Student: What is the target, and where does the nanobody sit?

Tutor: It is the protein component of ribonuclease P from Ignavibacteria. The site spans a helix, neighbouring strands and lysine-rich loops. All structures and outcomes here are computed rather than measured.

Student: The target sequence is: MLLKTDNKHKRKLKSKKAIEEIFNSGKVVYSPDKKYRAHYLLHSNTDEFGVKFSVAVSKKAGNAVWRNRVKRLIRETNRLCNKELNDCCLQNKVELKIVFATNKINEKNSRKISLTDTQPPIEEILKRIKSGITSS

The starting nanobody is: EVQLQESGGGLVQAGGSLRLSCAASGRTSSIIGMGWFRQAPGKEREFVAEILVKTGNTYYADSVKGRFTISRDNAKNTVYLQMNSLKPEDTAVYYCAALTFDGELDQYWGQGTQVTVSS

Predicted complex (target, then binder):
Amino acid sequence: MLLKTDNKHKRKLKSKKAIEEIFNSGKVVYSPDKKYRAHYLLHSNTDEFGVKFSVAVSKKAGNAVWRNRVKRLIRETNRLCNKELNDCCLQNKVELKIVFATNKINEKNSRKISLTDTQPPIEEILKRIKSGITSS
Amino acid sequence: EVQLQESGGGLVQAGGSLRLSCAASGRTSSIIGMGWFRQAPGKEREFVAEILVKTGNTYYADSVKGRFTISRDNAKNTVYLQMNSLKPEDTAVYYCAALTFDGELDQYWGQGTQVTVSS
């Protein structure tokens, strides 16, 4: 059994079945502005601890360029802001699976979207998820 | 692939109640959540409430908590919005929405039903 460095570990969710389970069984947190949402599921009986995530943006929300930009911004925000949450998961020996998604934004109402627009709401989602873990 | 049919809108006086219904048909097995958004004239469409299909967990906008209740009849693939203590600011077109996942995330909308709350 080889346990390796936590900082180099890949943290992507790619399985359709895994993402479907999170959507069907997970809890939901919305950003305060309701522009974004996250579905998340906690597992304690696993070989891998820490945060794993994926980003889903509806094809109806905009063209591929816009959708890929939104996904990139959410991934970047998660990379910048998830350290405390990931450390919490490692300390408590749990695997946290998160699917971030848009909730009410689309290309028409959010054509020019930036990290400044994305970071505060996604950071708040991460804080609320962390609070749910530590209070139970 | 999913069709949504709303009903139950209408005119009601402030303080009154209405119950909206939304029936889903088509490829309903991929639905993970159903809910309601609303849009008043000149305003952005806003989230109202959602219910998750498998768990039954419910979520509400702050502006409607305590007054609106979302529920679902699993046998009929129908979601309901019970709206109590209605206010003029609740006047809007109410849209049913379904969130689906079948390898890709999609969101489907109904045609909308008008709710008008007179003062």

Numbering runs sequentially along each chain, without an antibody scheme. Each mutation is in the nanobody, and the template is the best design so far.

F101M replaces a CDR3 ring lying against the target's Lys16, Ile19, Glu20 and Phe23. Is this mutant predicted to be a poorer binder?

Tutor: Yes, far poorer, with no reliable pose. Flexible methionine probably cannot cover that helix as a flat ring does.

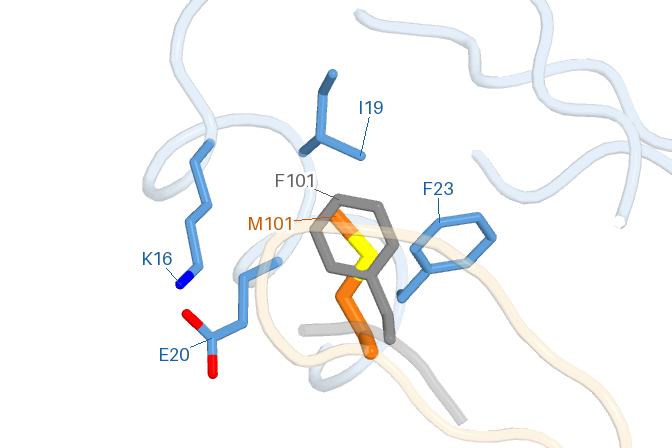
F101M beside target Lys16, Ile19, Glu20 and Phe23, with the old side chain gray, the new orange and the target's residues blue. Only one of the repeated predictions is pictured each time, with dashes for its possible hydrogen bonds; the text goes by what most predictions agree on, which may be fewer bonds.

Student: In CDR2, Thr55 rests on target Ser25. How would you classify T55P's effect on predicted binding?

Tutor: Sharply decreased. Proline restricts the backbone and removes its amide hydrogen, which may distort this loop.

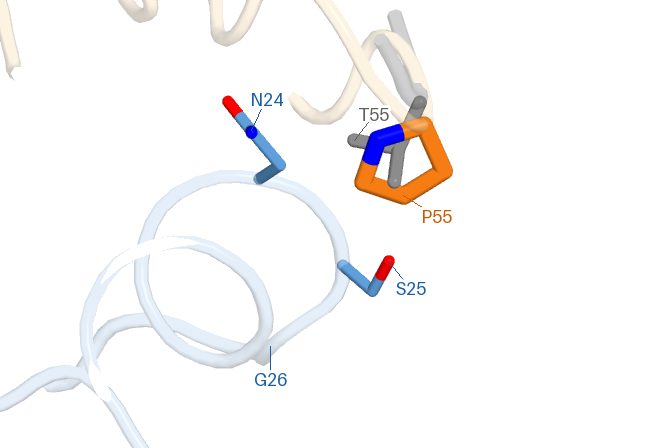
T55P beside target Asn24, Ser25 and Gly26.

Student: Consider Y59V/G103S/L105K. Tyr59 contacts target Val28 and Tyr30 and hydrogen-bonds to Val28's backbone; Gly103 grazes target Lys16; Leu105 meets target Phe23 and Ala56. Which is predicted to bind more tightly, mutant or template?

Tutor: The template, by far. Valine cannot supply tyrosine's hydrogen bond, and lysine brings charge to a hydrophobic patch, but the three effects cannot be separated.

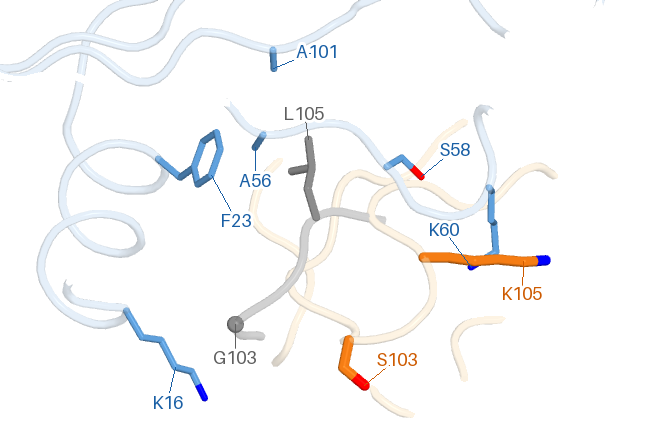
L105K and G103S near target Lys16, Phe23 and Ala56.

Student: Lys54 in CDR2 leans on target Asn24. Does K54T strengthen or weaken the modelled complex?

Tutor: It weakens it greatly. Threonine may be too short to reach across.

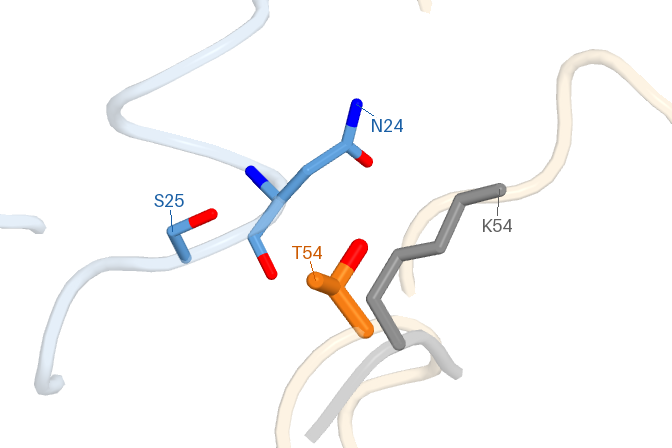
K54T beside target Asn24 and Ser25.

Student: F101W changes the ring against the target's Lys16, Ile19, Glu20 and Phe23. Is it a stronger predicted binder?

Tutor: Yes, and it becomes the template. Tryptophan keeps the contacts with Ile19, Glu20 and Phe23, though not Lys16, and the nanobody's Asp106 loses its salt bridge to target Lys60. The broader aromatic face probably covers the helix better.

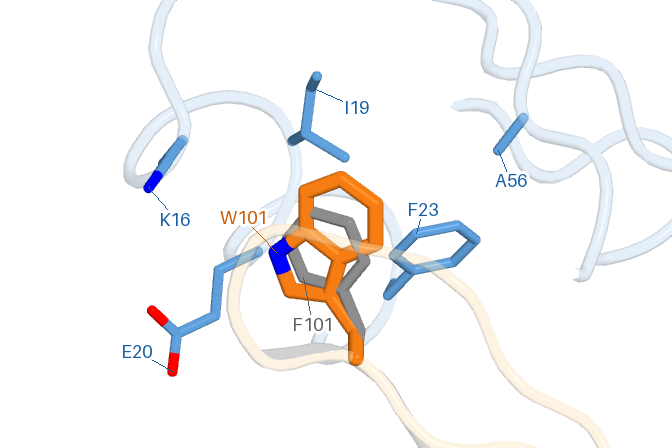
F101W beside target Lys16, Ile19, Glu20 and Phe23.

Student: In L52G/L99I/D106N, Leu52 sits against target Val28, while Leu99 only brushes target Arg37 and His39, and Asp106 skims target Ser58, Lys59 and Lys60. Is predicted binding poorer?

Tutor: Much poorer. Losing leucine's hydrophobic contact or aspartate's charge could each matter, though neither is isolated here.

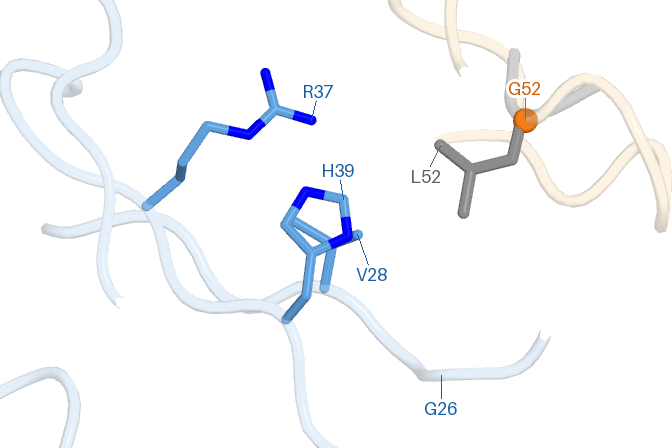
L52G near target Val28, Arg37 and His39.

Student: Gly103 in CDR3 has only a glancing contact with target Lys16. How do the predictions classify G103V?

Tutor: Binding drops steeply. So faint a contact hardly explains that; perhaps the loop needs glycine's backbone freedom.

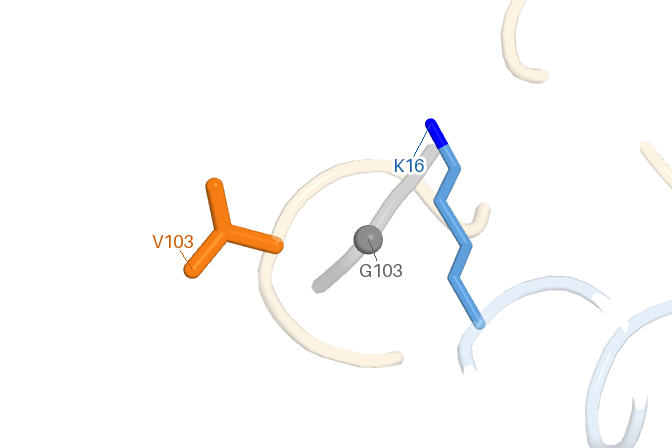
G103V beside target Lys16.

Student: G103Q puts a polar side chain at that same spot near target Lys16. Is mutant or template expected to bind more tightly?

Tutor: The template, by a wide margin. Both a hydrophobic and a polar replacement fare badly, suggesting a problem of space or loop shape.

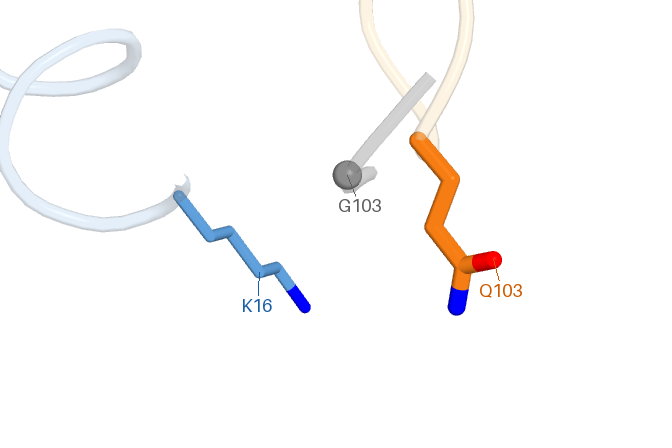
G103Q beside target Lys16.

Student: For W101R/D106Y/Y108H, Trp101 covers target Ile19, Glu20 and Phe23, Asp106 skims the target's Ser58 to Lys60, and Tyr108 touches that Lys60. Is the modelled complex strengthened or weakened?

Tutor: Severely weakened. Trading a ring for a positive charge and removing an acid plausibly suits this basic surface poorly, but no single mutation can be blamed.

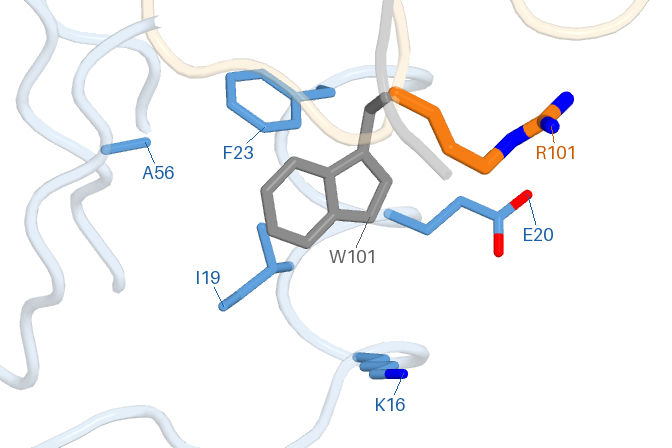
W101R beside target Ile19, Glu20 and Phe23.

Student: Take I32V/L99F/Y108P. Ile32 in CDR1 meets target Phe23, Leu99 brushes target Arg37 and His39, and Tyr108 touches target Lys60. Is predicted binding stronger?

Tutor: No, far weaker. A shortened contact, crowding by phenylalanine or a backbone constrained by proline might each contribute.

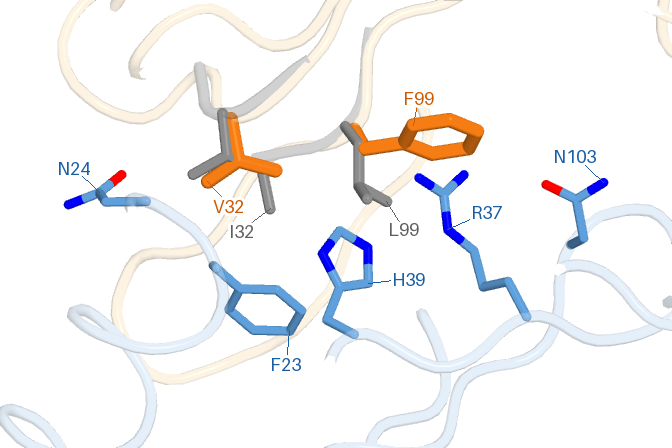
L99F and I32V near target Phe23, Arg37 and His39.

Student: Glu50 in CDR2 hydrogen-bonds to target Tyr30 and forms a salt bridge with target Arg37. Is E50D a poorer predicted binder?

Tutor: Yes, far poorer. Aspartate keeps the charge but is one carbon shorter, so reach seems to matter.

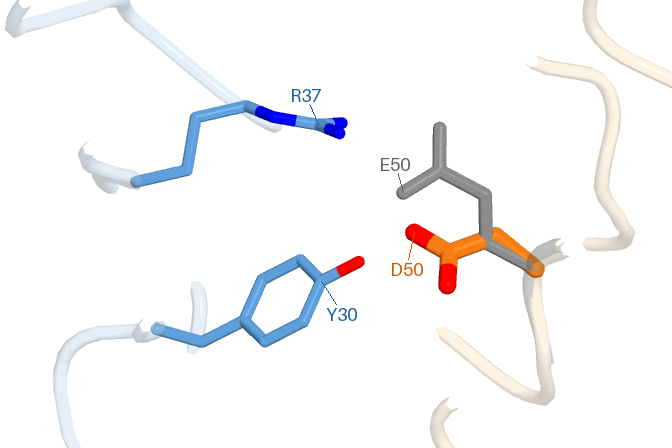
E50D beside target Tyr30 and Arg37.

Student: In S29D/G33A/L52T, the CDR1 residues Ser29 and Gly33 make no lasting target contact, while Leu52 lies on target Val28. How would you classify the computed effect on binding?

Tutor: Greatly decreased. Both mutants that replace Leu52 fare badly, consistent with a useful hydrophobic contact, but both carry other mutations too.

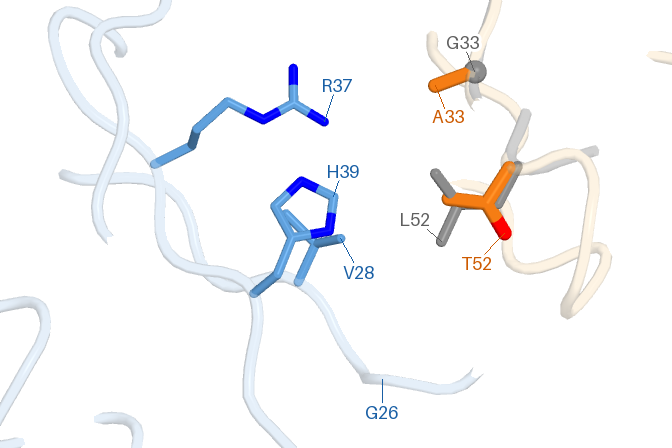
L52T and G33A near target Val28, Arg37 and His39.

Student: E50F replaces the glutamate paired with target Tyr30 and Arg37. Which do the predictions favor, mutant or template?

Tutor: The template, overwhelmingly. Phenylalanine can form neither polar interaction. Together with E50D, this suggests the position needs both charge and length.

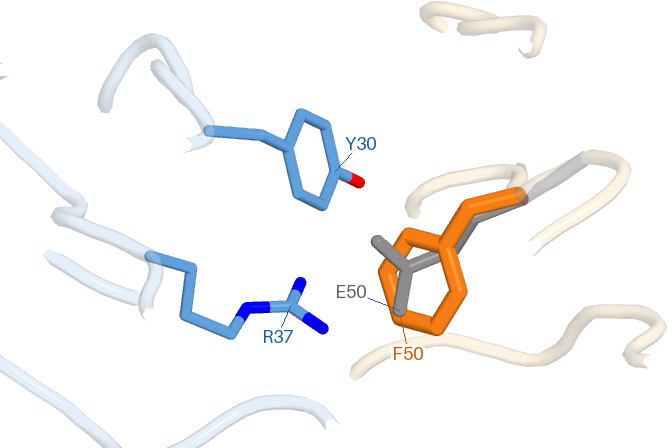
E50F beside target Tyr30 and Arg37.

Student: Leu105 in CDR3 nestles against target Phe23 and Ala56. Does L105A strengthen or weaken the predicted complex?

Tutor: It weakens it drastically, leaving no dependable pose. Alanine probably leaves a gap over that hydrophobic patch.

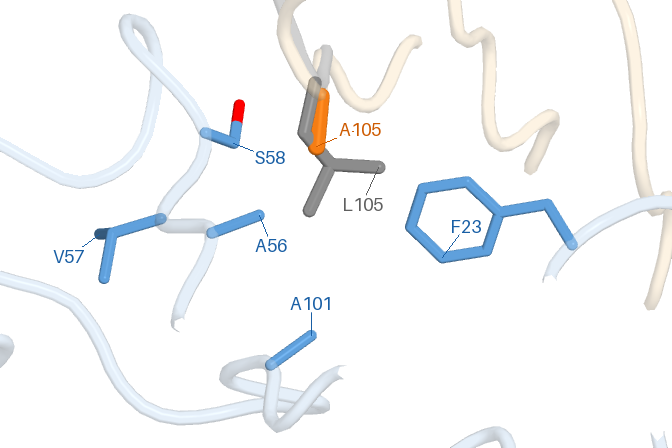
L105A beside target Phe23 and Ala56.

Student: Gln107 in CDR3 uses its backbone to hydrogen-bond with target Ser58. Is Q107E expected to bind more strongly?

Tutor: Yes, and it is the new template. Glu107 rests against Ser58 without that bond, the nanobody's Leu105 also reaches Ser58, and its Asp106 regains the salt bridge with target Lys60. Extra negative charge likely suits this lysine-rich loop.

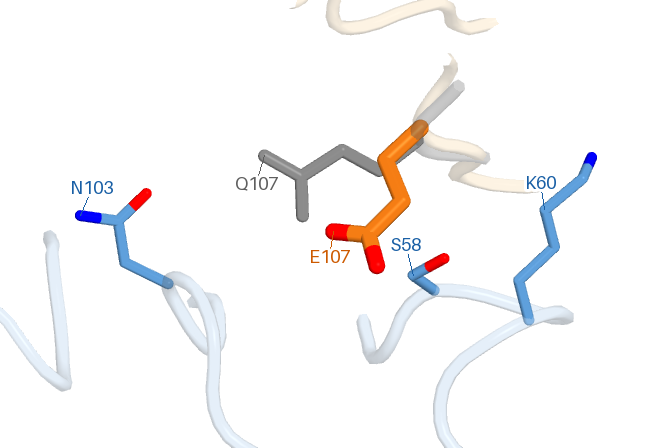
Q107E near target Ser58, Lys60 and Asn103.

Student: In S30K/T55I/N57D, Ser30 has no persistent target contact, Thr55 rests on target Ser25, and Asn57 grazes target Gly26. Is this a poorer predicted binder?

Tutor: No, a better one, and it is kept. Ile55 still meets Ser25, while Lys30 and Asp57 make no stable contact. The nanobody's Trp101 gains contact with target Lys16, its Asp102 gains a salt bridge to that lysine, and its Glu107 hydrogen-bonds to target Ser58, although Asp106 loses packing against target Lys60. These shifts lie away from the mutations, so the cause is unclear and none earns individual credit.

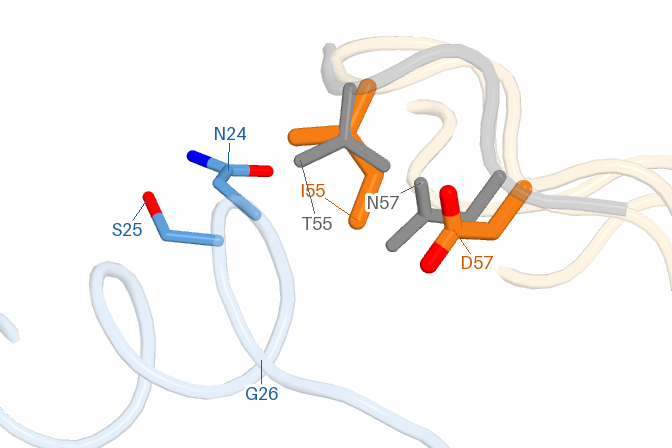
T55I and N57D near target Asn24, Ser25 and Gly26.

Student: Which design is best overall?

Tutor: The one carrying S30K/T55I/N57D/F101W/Q107E, predicted to bind far better than the start, with a confidently modelled interface.

Its sequence is: EVQLQESGGGLVQAGGSLRLSCAASGRTSKIIGMGWFRQAPGKEREFVAEILVKIGDTYYADSVKGRFTISRDNAKNTVYLQMNSLKPEDTAVYYCAALTWDGELDEYWGQGTQVTVSS

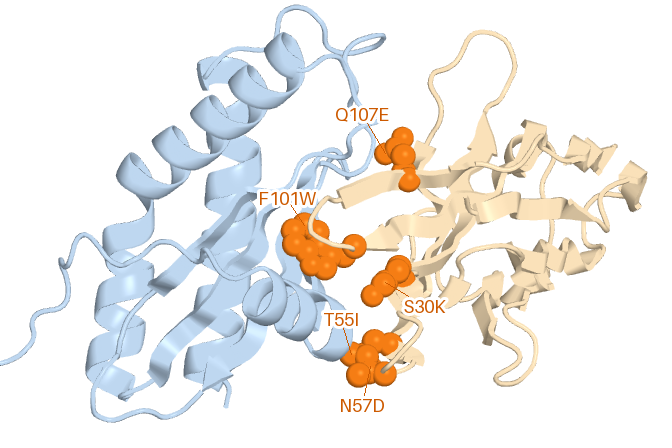
The final complex, with the target pale blue, the nanobody pale orange and side chains that differ from the start as orange spheres.

Student: So what does this target want from a binder?

Tutor: The predictions favor hydrophobic cover around the target's Phe23: a broad aromatic at nanobody position 101 and leucine at 105, with Ile32 alongside. On the target's strands, they favor a full-length glutamate at nanobody position 50, pairing with Tyr30 and Arg37. The nanobody's Phe47, Leu52 and Tyr59 also lie on these strands, though none is tested alone.

Acidic CDR3 residues appear to suit the basic rim, with Asp102 facing target Lys16, and Asp106 and Glu107 near target Lys60. The predictions also favor keeping the nanobody's Gly103 and Lys54, and disfavor proline at 55, a non-aromatic residue at 101, or shorter side chains at 50 and 105.